# Side-chain swaps in a minibinder against a carboxymuconolactone decarboxylase-like protein

The target is a carboxymuconolactone decarboxylase-like domain-containing protein from Actinomycetota.

Target sequence: MGTGHQRLDVNGVDREAYHAVLGMERYLAKSGLDPKLHELIKIRASQINGCAFCLDMHNRDARKAGEDQRRLDVLSAWREAPDLFTDPERAAVALTEAVTRIADEGVPDSVWSDVTAHFDEGGIVHLLMAIATINVWNRLAIATHQHLPDLPAPS

Starting binder: LKGKSPEQKRVYRRMRARDIGFLYADLAAYSYEKMRALGLSKAQIAEVIDRAHDWFISAMDNEFDRLIEMSEDEVVSLIENKLEELVREVMQ

Here is the predicted structure of the unmutated complex.
Amino acid sequence: MGTGHQRLDVNGVDREAYHAVLGMERYLAKSGLDPKLHELIKIRASQINGCAFCLDMHNRDARKAGEDQRRLDVLSAWREAPDLFTDPERAAVALTEAVTRIADEGVPDSVWSDVTAHFDEGGIVHLLMAIATINVWNRLAIATHQHLPDLPAPS
Amino acid sequence: LKGKSPEQKRVYRRMRARDIGFLYADLAAYSYEKMRALGLSKAQIAEVIDRAHDWFISAMDNEFDRLIEMSEDEVVSLIENKLEELVREVMQ
């Protein structure tokens, strides 16, 4: 049965590779980036990249931290729900989309302008690093078929 | 892990190692504002996070078998207690 079998366990094969990415999390932990905003970034990037493992984990973590379920339910359509997200959150999520889909149009000037209206230069670096880091985790998980555990058979 | 094949046990151990790493990263990130509220400077917070990171890597290297058998709540408590210890040491 290959269903749910991981192609390659990156951490098990080379722990230093895992530690390298965890070093990016060390940077972010020292940055002071609002962890609620960080969870929105992680979830939005994971939705775009289609990382089921990352979505399951970060949605669960956000809810445990007190995030509103309705905001999570509609995050992928955040443009249609402007009253549920603050202007800084909307700017950060738009940046997340643009950087995650970097090959499409880069980061449009309008997206950059919205970000600079709500974050100073240091804050923008924190956002970019958070987006880059979750994209690394997404790519590693997707490329190696890191699946959710199979559900037990009904009986 | 009862009733699991050797391969299933290996998969479980790998998943737990990854999950513990993410728990650590989240707890460290959430600790920043708590440390600011306690009066730590940015330099002191960086020192706490640096020491916590080194401790966590060492714990994963040296206590792996123990860590993967702990419940999520036990892992959270272990990490939070270590962060608190480091805060006290840095504030001395």

All structures and binding effects below are computed predictions rather than measurements.

## D54K

The D54K substitution is predicted to reduce affinity sharply, so the starting binder remains the current lead. D54, on binder helix 2, only grazes target R26, and the variant cannot be placed reliably on the target. A likely cause is repulsion between the new lysine and that arginine.

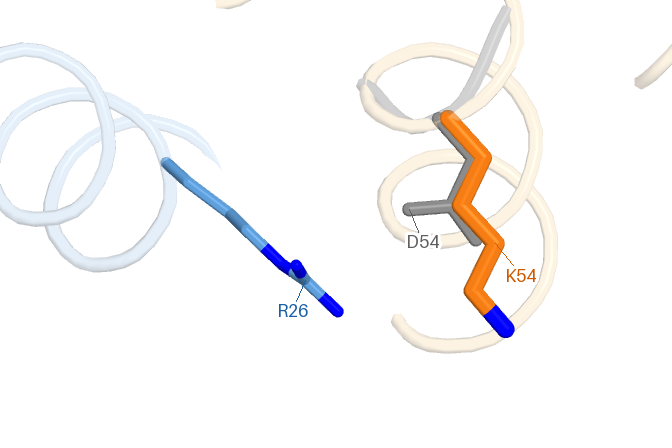
D54K overlaid on the earlier pose near target R26, with the old side chain gray, the new one orange and the target blue. Dashes in these pictures mark polar contacts in a single prediction; a bond that most other predictions lack is treated as absent in the text.

## D50E

Quick pass on D50E: it seems to hurt predicted binding badly and is dropped. On helix 2, D50 forms salt bridges with target R26 and K30 and rests against K30, whereas the variant has no dependable binding pose. Glutamate keeps the charge but adds a methylene, so side-chain length probably matters here.

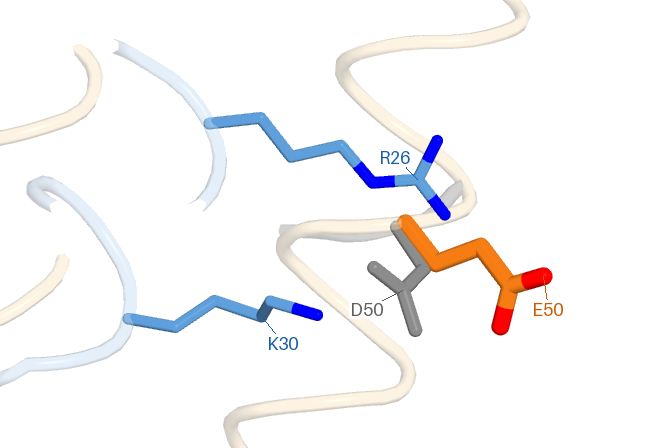
D50E superimposed on the earlier pose, beside target R26 and K30.

## E72Q

Should E72Q be adopted, the target is expected to be held about equally tightly, so E72 stays. Glutamine gives up the salt bridge from helix 3 to target K64, while binder M60 gains a backbone hydrogen bond to target R15. That bridge appears dispensable.

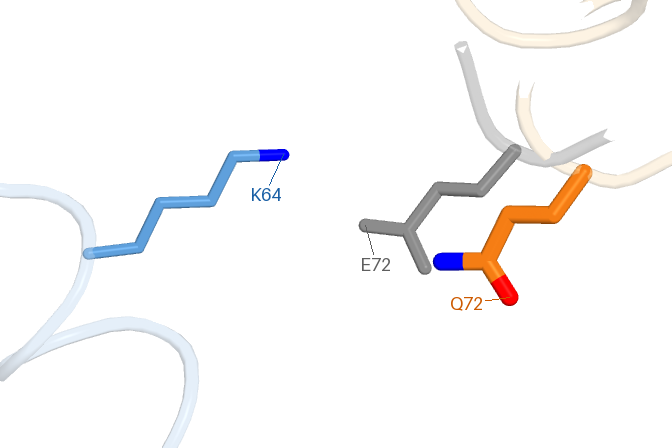
E72Q next to target K64.

## R14S

Provided R14S is present, the binder's modelled hold tightens greatly, and this variant becomes the current lead. On helix 1, R14 lies against target D9 and forms a salt bridge with it. Serine keeps the packing and hydrogen-bonds to both D9 and target Q6.

Elsewhere, binder V11 meets target H147, binder R18 reaches target W137, and binder D61 hydrogen-bonds to target H19, although binder Y32 leaves target S31. The smaller side chain may let the helix settle more snugly.

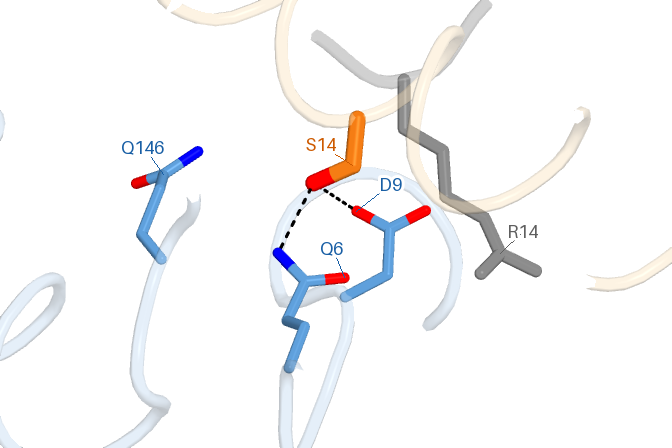
R14S among target Q6, D9 and Q146.

## I49D

The I49D substitution greatly reduces predicted affinity and is not kept. I49, on helix 2, nestles against target A29 and K30, but with aspartate no convincing complex emerges. A carboxylate is presumably costly to bury against alanine and the hydrocarbon stem of lysine, even with a positive charge nearby.

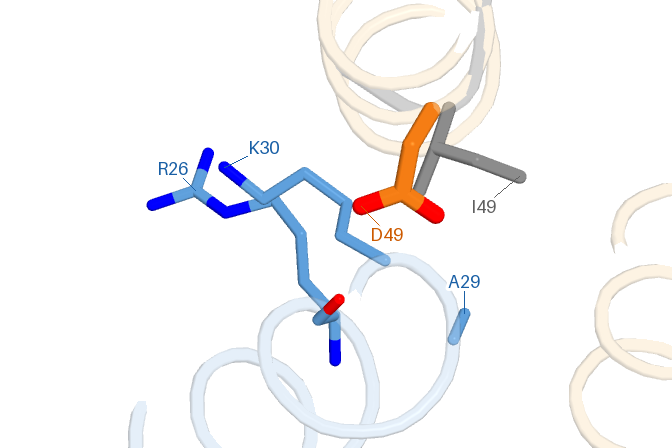
I49D placed on the earlier pose, with target R26, A29 and K30.

## A28T

A28T seems binding-neutral in the model, so alanine stays. Both side chains merely brush target A29 from helix 1, and the added methyl and hydroxyl find no new partner.

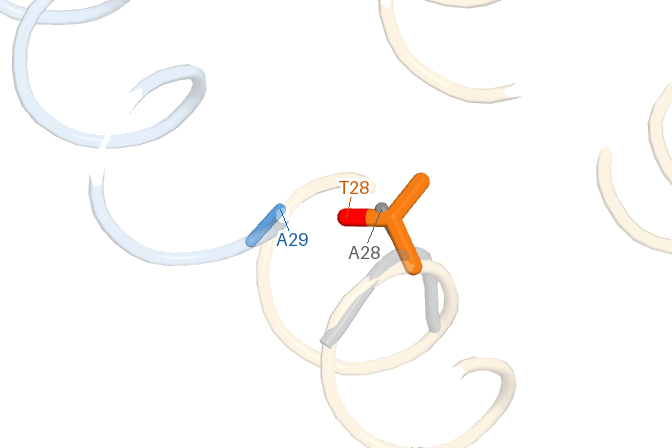
A28T opposite target A29.

## H53N

Should H53N be adopted, the target is predicted to be held far more weakly, so the current lead keeps histidine. H53 sits on helix 2 against target L22 and R26, while the variant's placement is uncertain. Asparagine can mimic some of histidine's hydrogen bonding, but probably cannot replace the ring's packing surface.

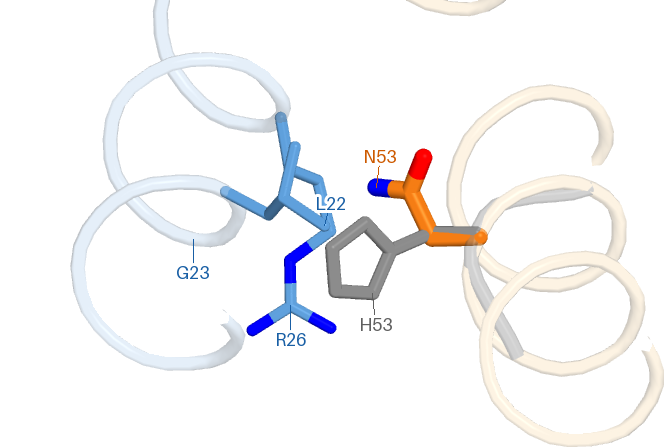
H53N overlaid on the earlier pose near target L22, G23 and R26.

## I57N

With I57N present, the computed hold loosens drastically, and the swap is discarded. I57, one turn beyond H53, leans on target H19, and the asparagine variant finds no reliable pose. Since the two side chains are not far apart in size, lost hydrophobic character is the likely problem.

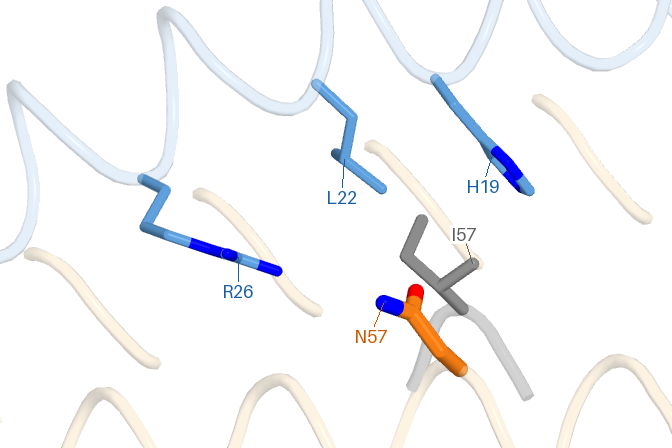
I57N with target H19, L22 and R26.

## A28W

The A28W substitution reduces predicted affinity and is left behind. Where alanine hardly reaches target A29, tryptophan presses against target E25, R26 and A29. The extra contact does not explain the loss, though the bulky ring may crowd R26, a partner of binder D50 and H53.

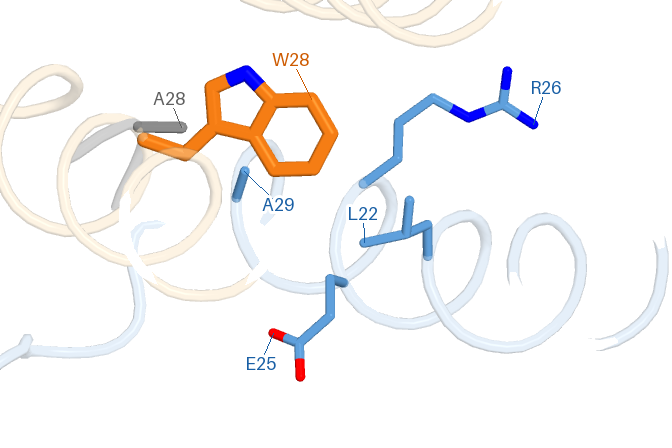
A28W beside target L22, E25, R26 and A29.

## R18M

Quick pass on R18M: it seems to help predicted binding and joins R14S in the current lead. On helix 1, R18 contacts target Y18, F53, W137 and Q146, hydrogen-bonding to the last. Methionine loses that bond and the Y18 contact but keeps the other packing. Binder I57 also picks up target L22, and binder M60 picks up target Y18.

This largely aromatic pocket plausibly prefers a flexible, nonpolar chain, which fills it without the cost of stripping water from a charge.

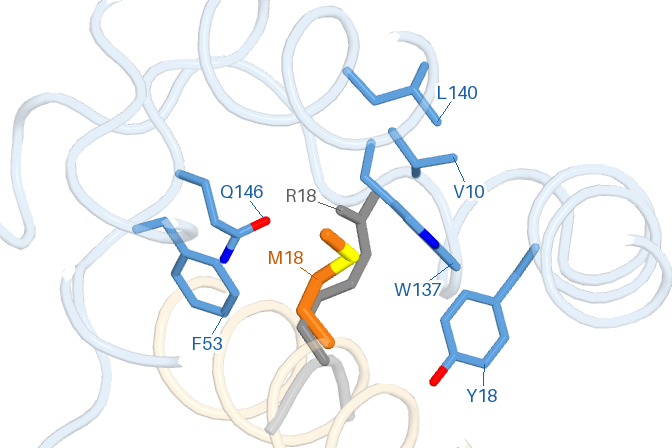
R18M surrounded by target V10, Y18, F53, W137, L140 and Q146.

## I57L

With I57L adopted, the model has the target held about as tightly, so isoleucine stays. Both isomers contact target H19 and L22. Together with I57N, this suggests that the position needs a hydrophobic side chain but is relaxed about branching.

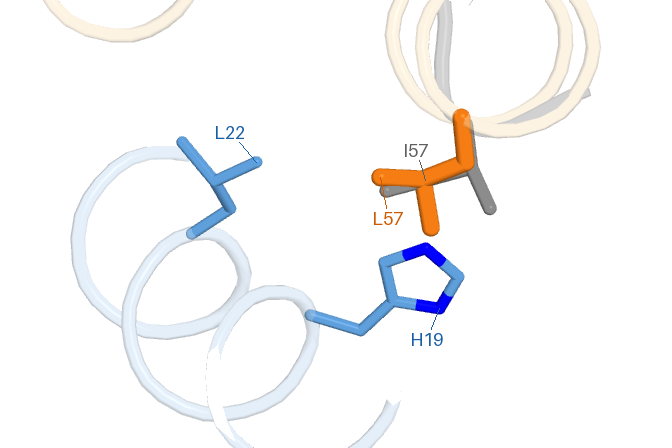
I57L against target H19 and L22.

## Y12F

Provided Y12F is present, the predicted hold stays much the same, and the swap is not carried forward. Neither ring makes lasting contact with the target from this helix 1 position, so the hydroxyl seems to contribute little.

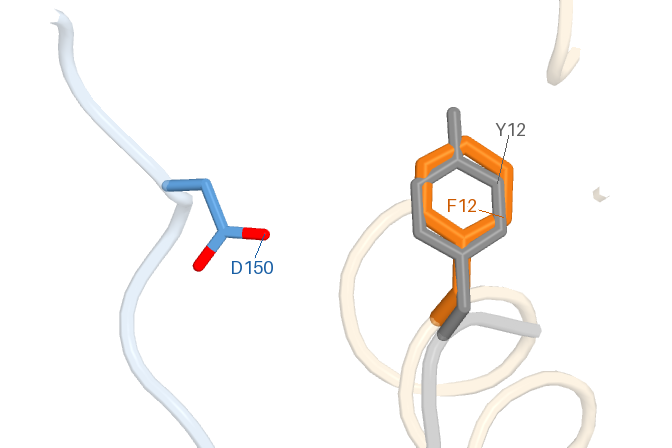
Y12F with target D150.

## A28L

The A28L substitution is roughly neutral for predicted affinity, and the current lead is unchanged. Leucine makes fuller contact with target A29, but binder V11 loses its contact with target Q6, and binder D26 its salt bridge with target K42. These changes may offset each other. Position 28 apparently tolerates moderate bulk without rewarding it.

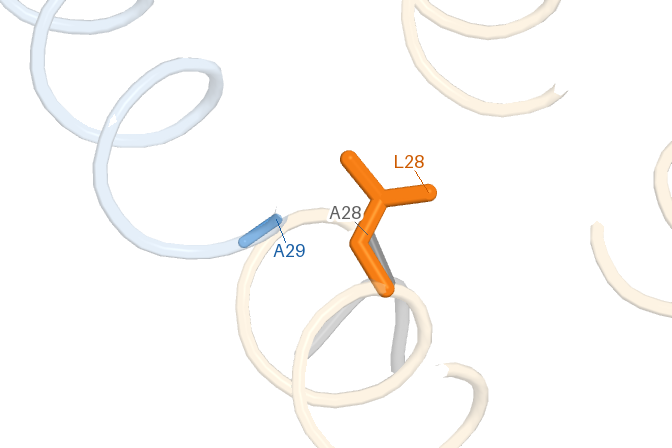
A28L facing target A29.

## D19Y

D19Y seems to help binding in the model and enters the current lead. On helix 1, D19 touches only target M57. Tyrosine keeps that contact, reaches target P149 and hydrogen-bonds to target R60. An uncharged residue probably suits the nonpolar methionine better than a carboxylate does.

The surroundings shift too: binder M18 gains target Y18 and A141, and binder L23 gains target M57. Target Y18 loses its backbone hydrogen bonds with binder A17 and G21, along with its contact with binder M60.

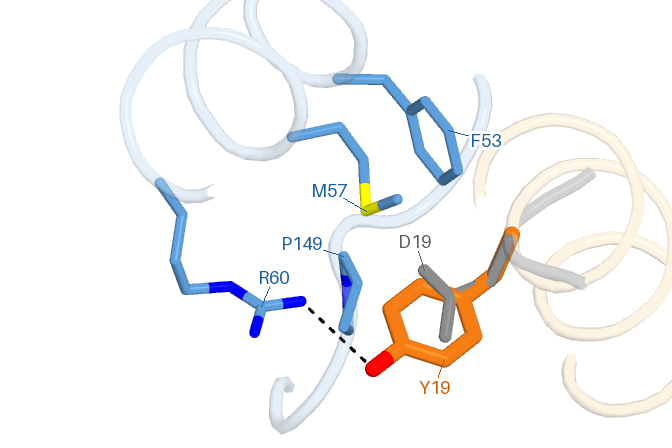
D19Y among target F53, M57, R60 and P149.

## Y19Q

Should Y19Q be adopted, the target is expected to be held about equally tightly, so tyrosine stays. Glutamine retains target M57 but loses P149 and R60. Binder A17, G21 and M60 regain their contacts with target Y18, while binder M18 lets go of target Y18 and A141.

Because glutamine does about as well, the benefit of D19Y may owe more to removing the negative charge than to adding the ring.

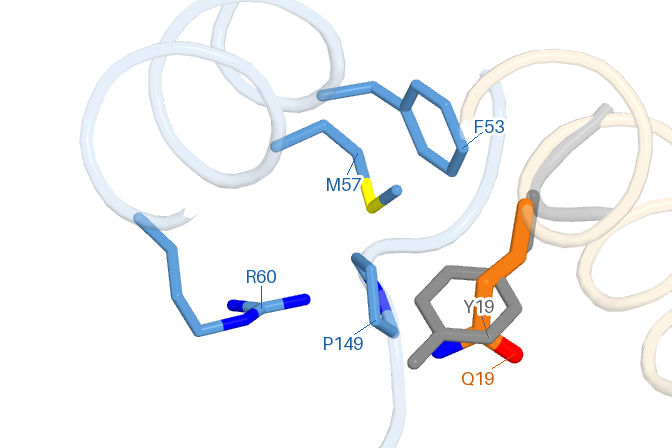
Y19Q with target F53, M57, R60 and P149.

## K4M

With K4M present, the modelled hold is essentially unchanged, and lysine is retained. Position 4 lies in a binder loop, where neither side chain steadily engages the target.

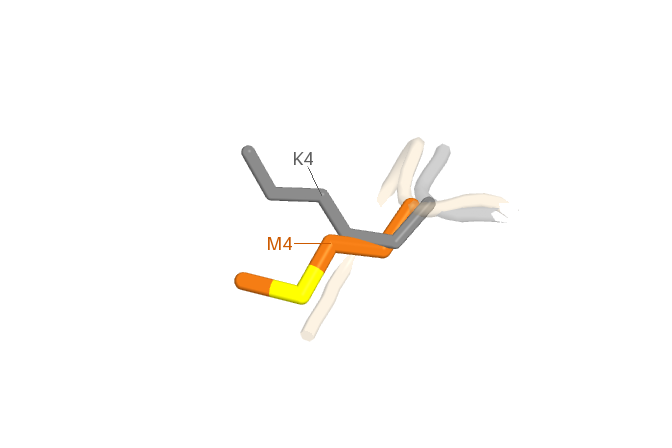
K4M, with no target residue close enough to draw.

## A46E

The A46E substitution is about neutral for computed affinity and is not taken up. Alanine and glutamate both rest against target K30 from helix 2. No salt bridge appears, so simply placing an opposite charge nearby seems insufficient.

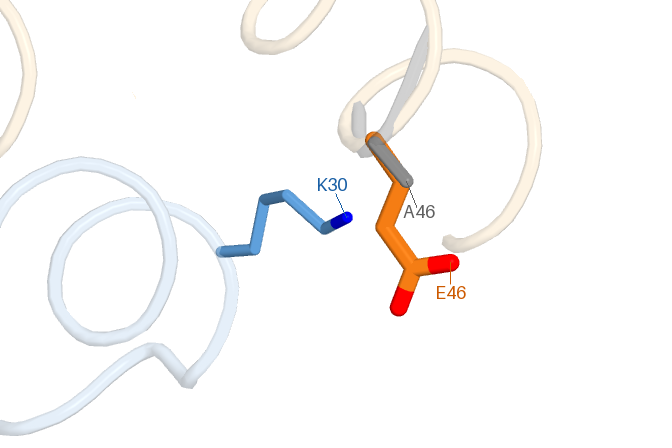
A46E alongside target K30.

## R14S, R18M and D19Y together

The best design carries these three helix 1 swaps and is predicted to bind far better than the start, with a confidently modelled interface.

Final binder: LKGKSPEQKRVYRSMRAMYIGFLYADLAAYSYEKMRALGLSKAQIAEVIDRAHDWFISAMDNEFDRLIEMSEDEVVSLIENKLEELVREVMQ

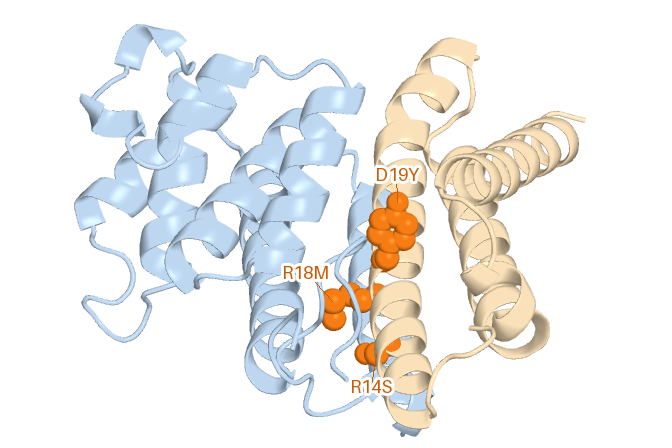
The whole final complex, with the target pale blue, the binder pale orange and side chains that differ from the start as orange spheres.

## What this target wants from a binder

On binder helix 1, the predictions favor a small hydrogen-bonding residue at 14, near target Q6, D9 and Q146. They also favor a flexible hydrophobe at 18, against target F53 and W137, and an uncharged residue such as tyrosine or glutamine at 19, beside target M57. Binder F22 packs extensively into the same region, although no variant tests it.

On helix 2, they favor a hydrophobe at 49, histidine at 53, and isoleucine or leucine at 57, lining the target helix from H19 to K30. Aspartate is preferred at 50, where it pairs with target R26 and K30.

The changes to avoid are lysine at 54, a longer acid at 50, aspartate at 49, asparagine at 53 or 57, and tryptophan-sized bulk at 28. The swaps tried at binder positions 4, 12, 46 and 72 make little predicted difference.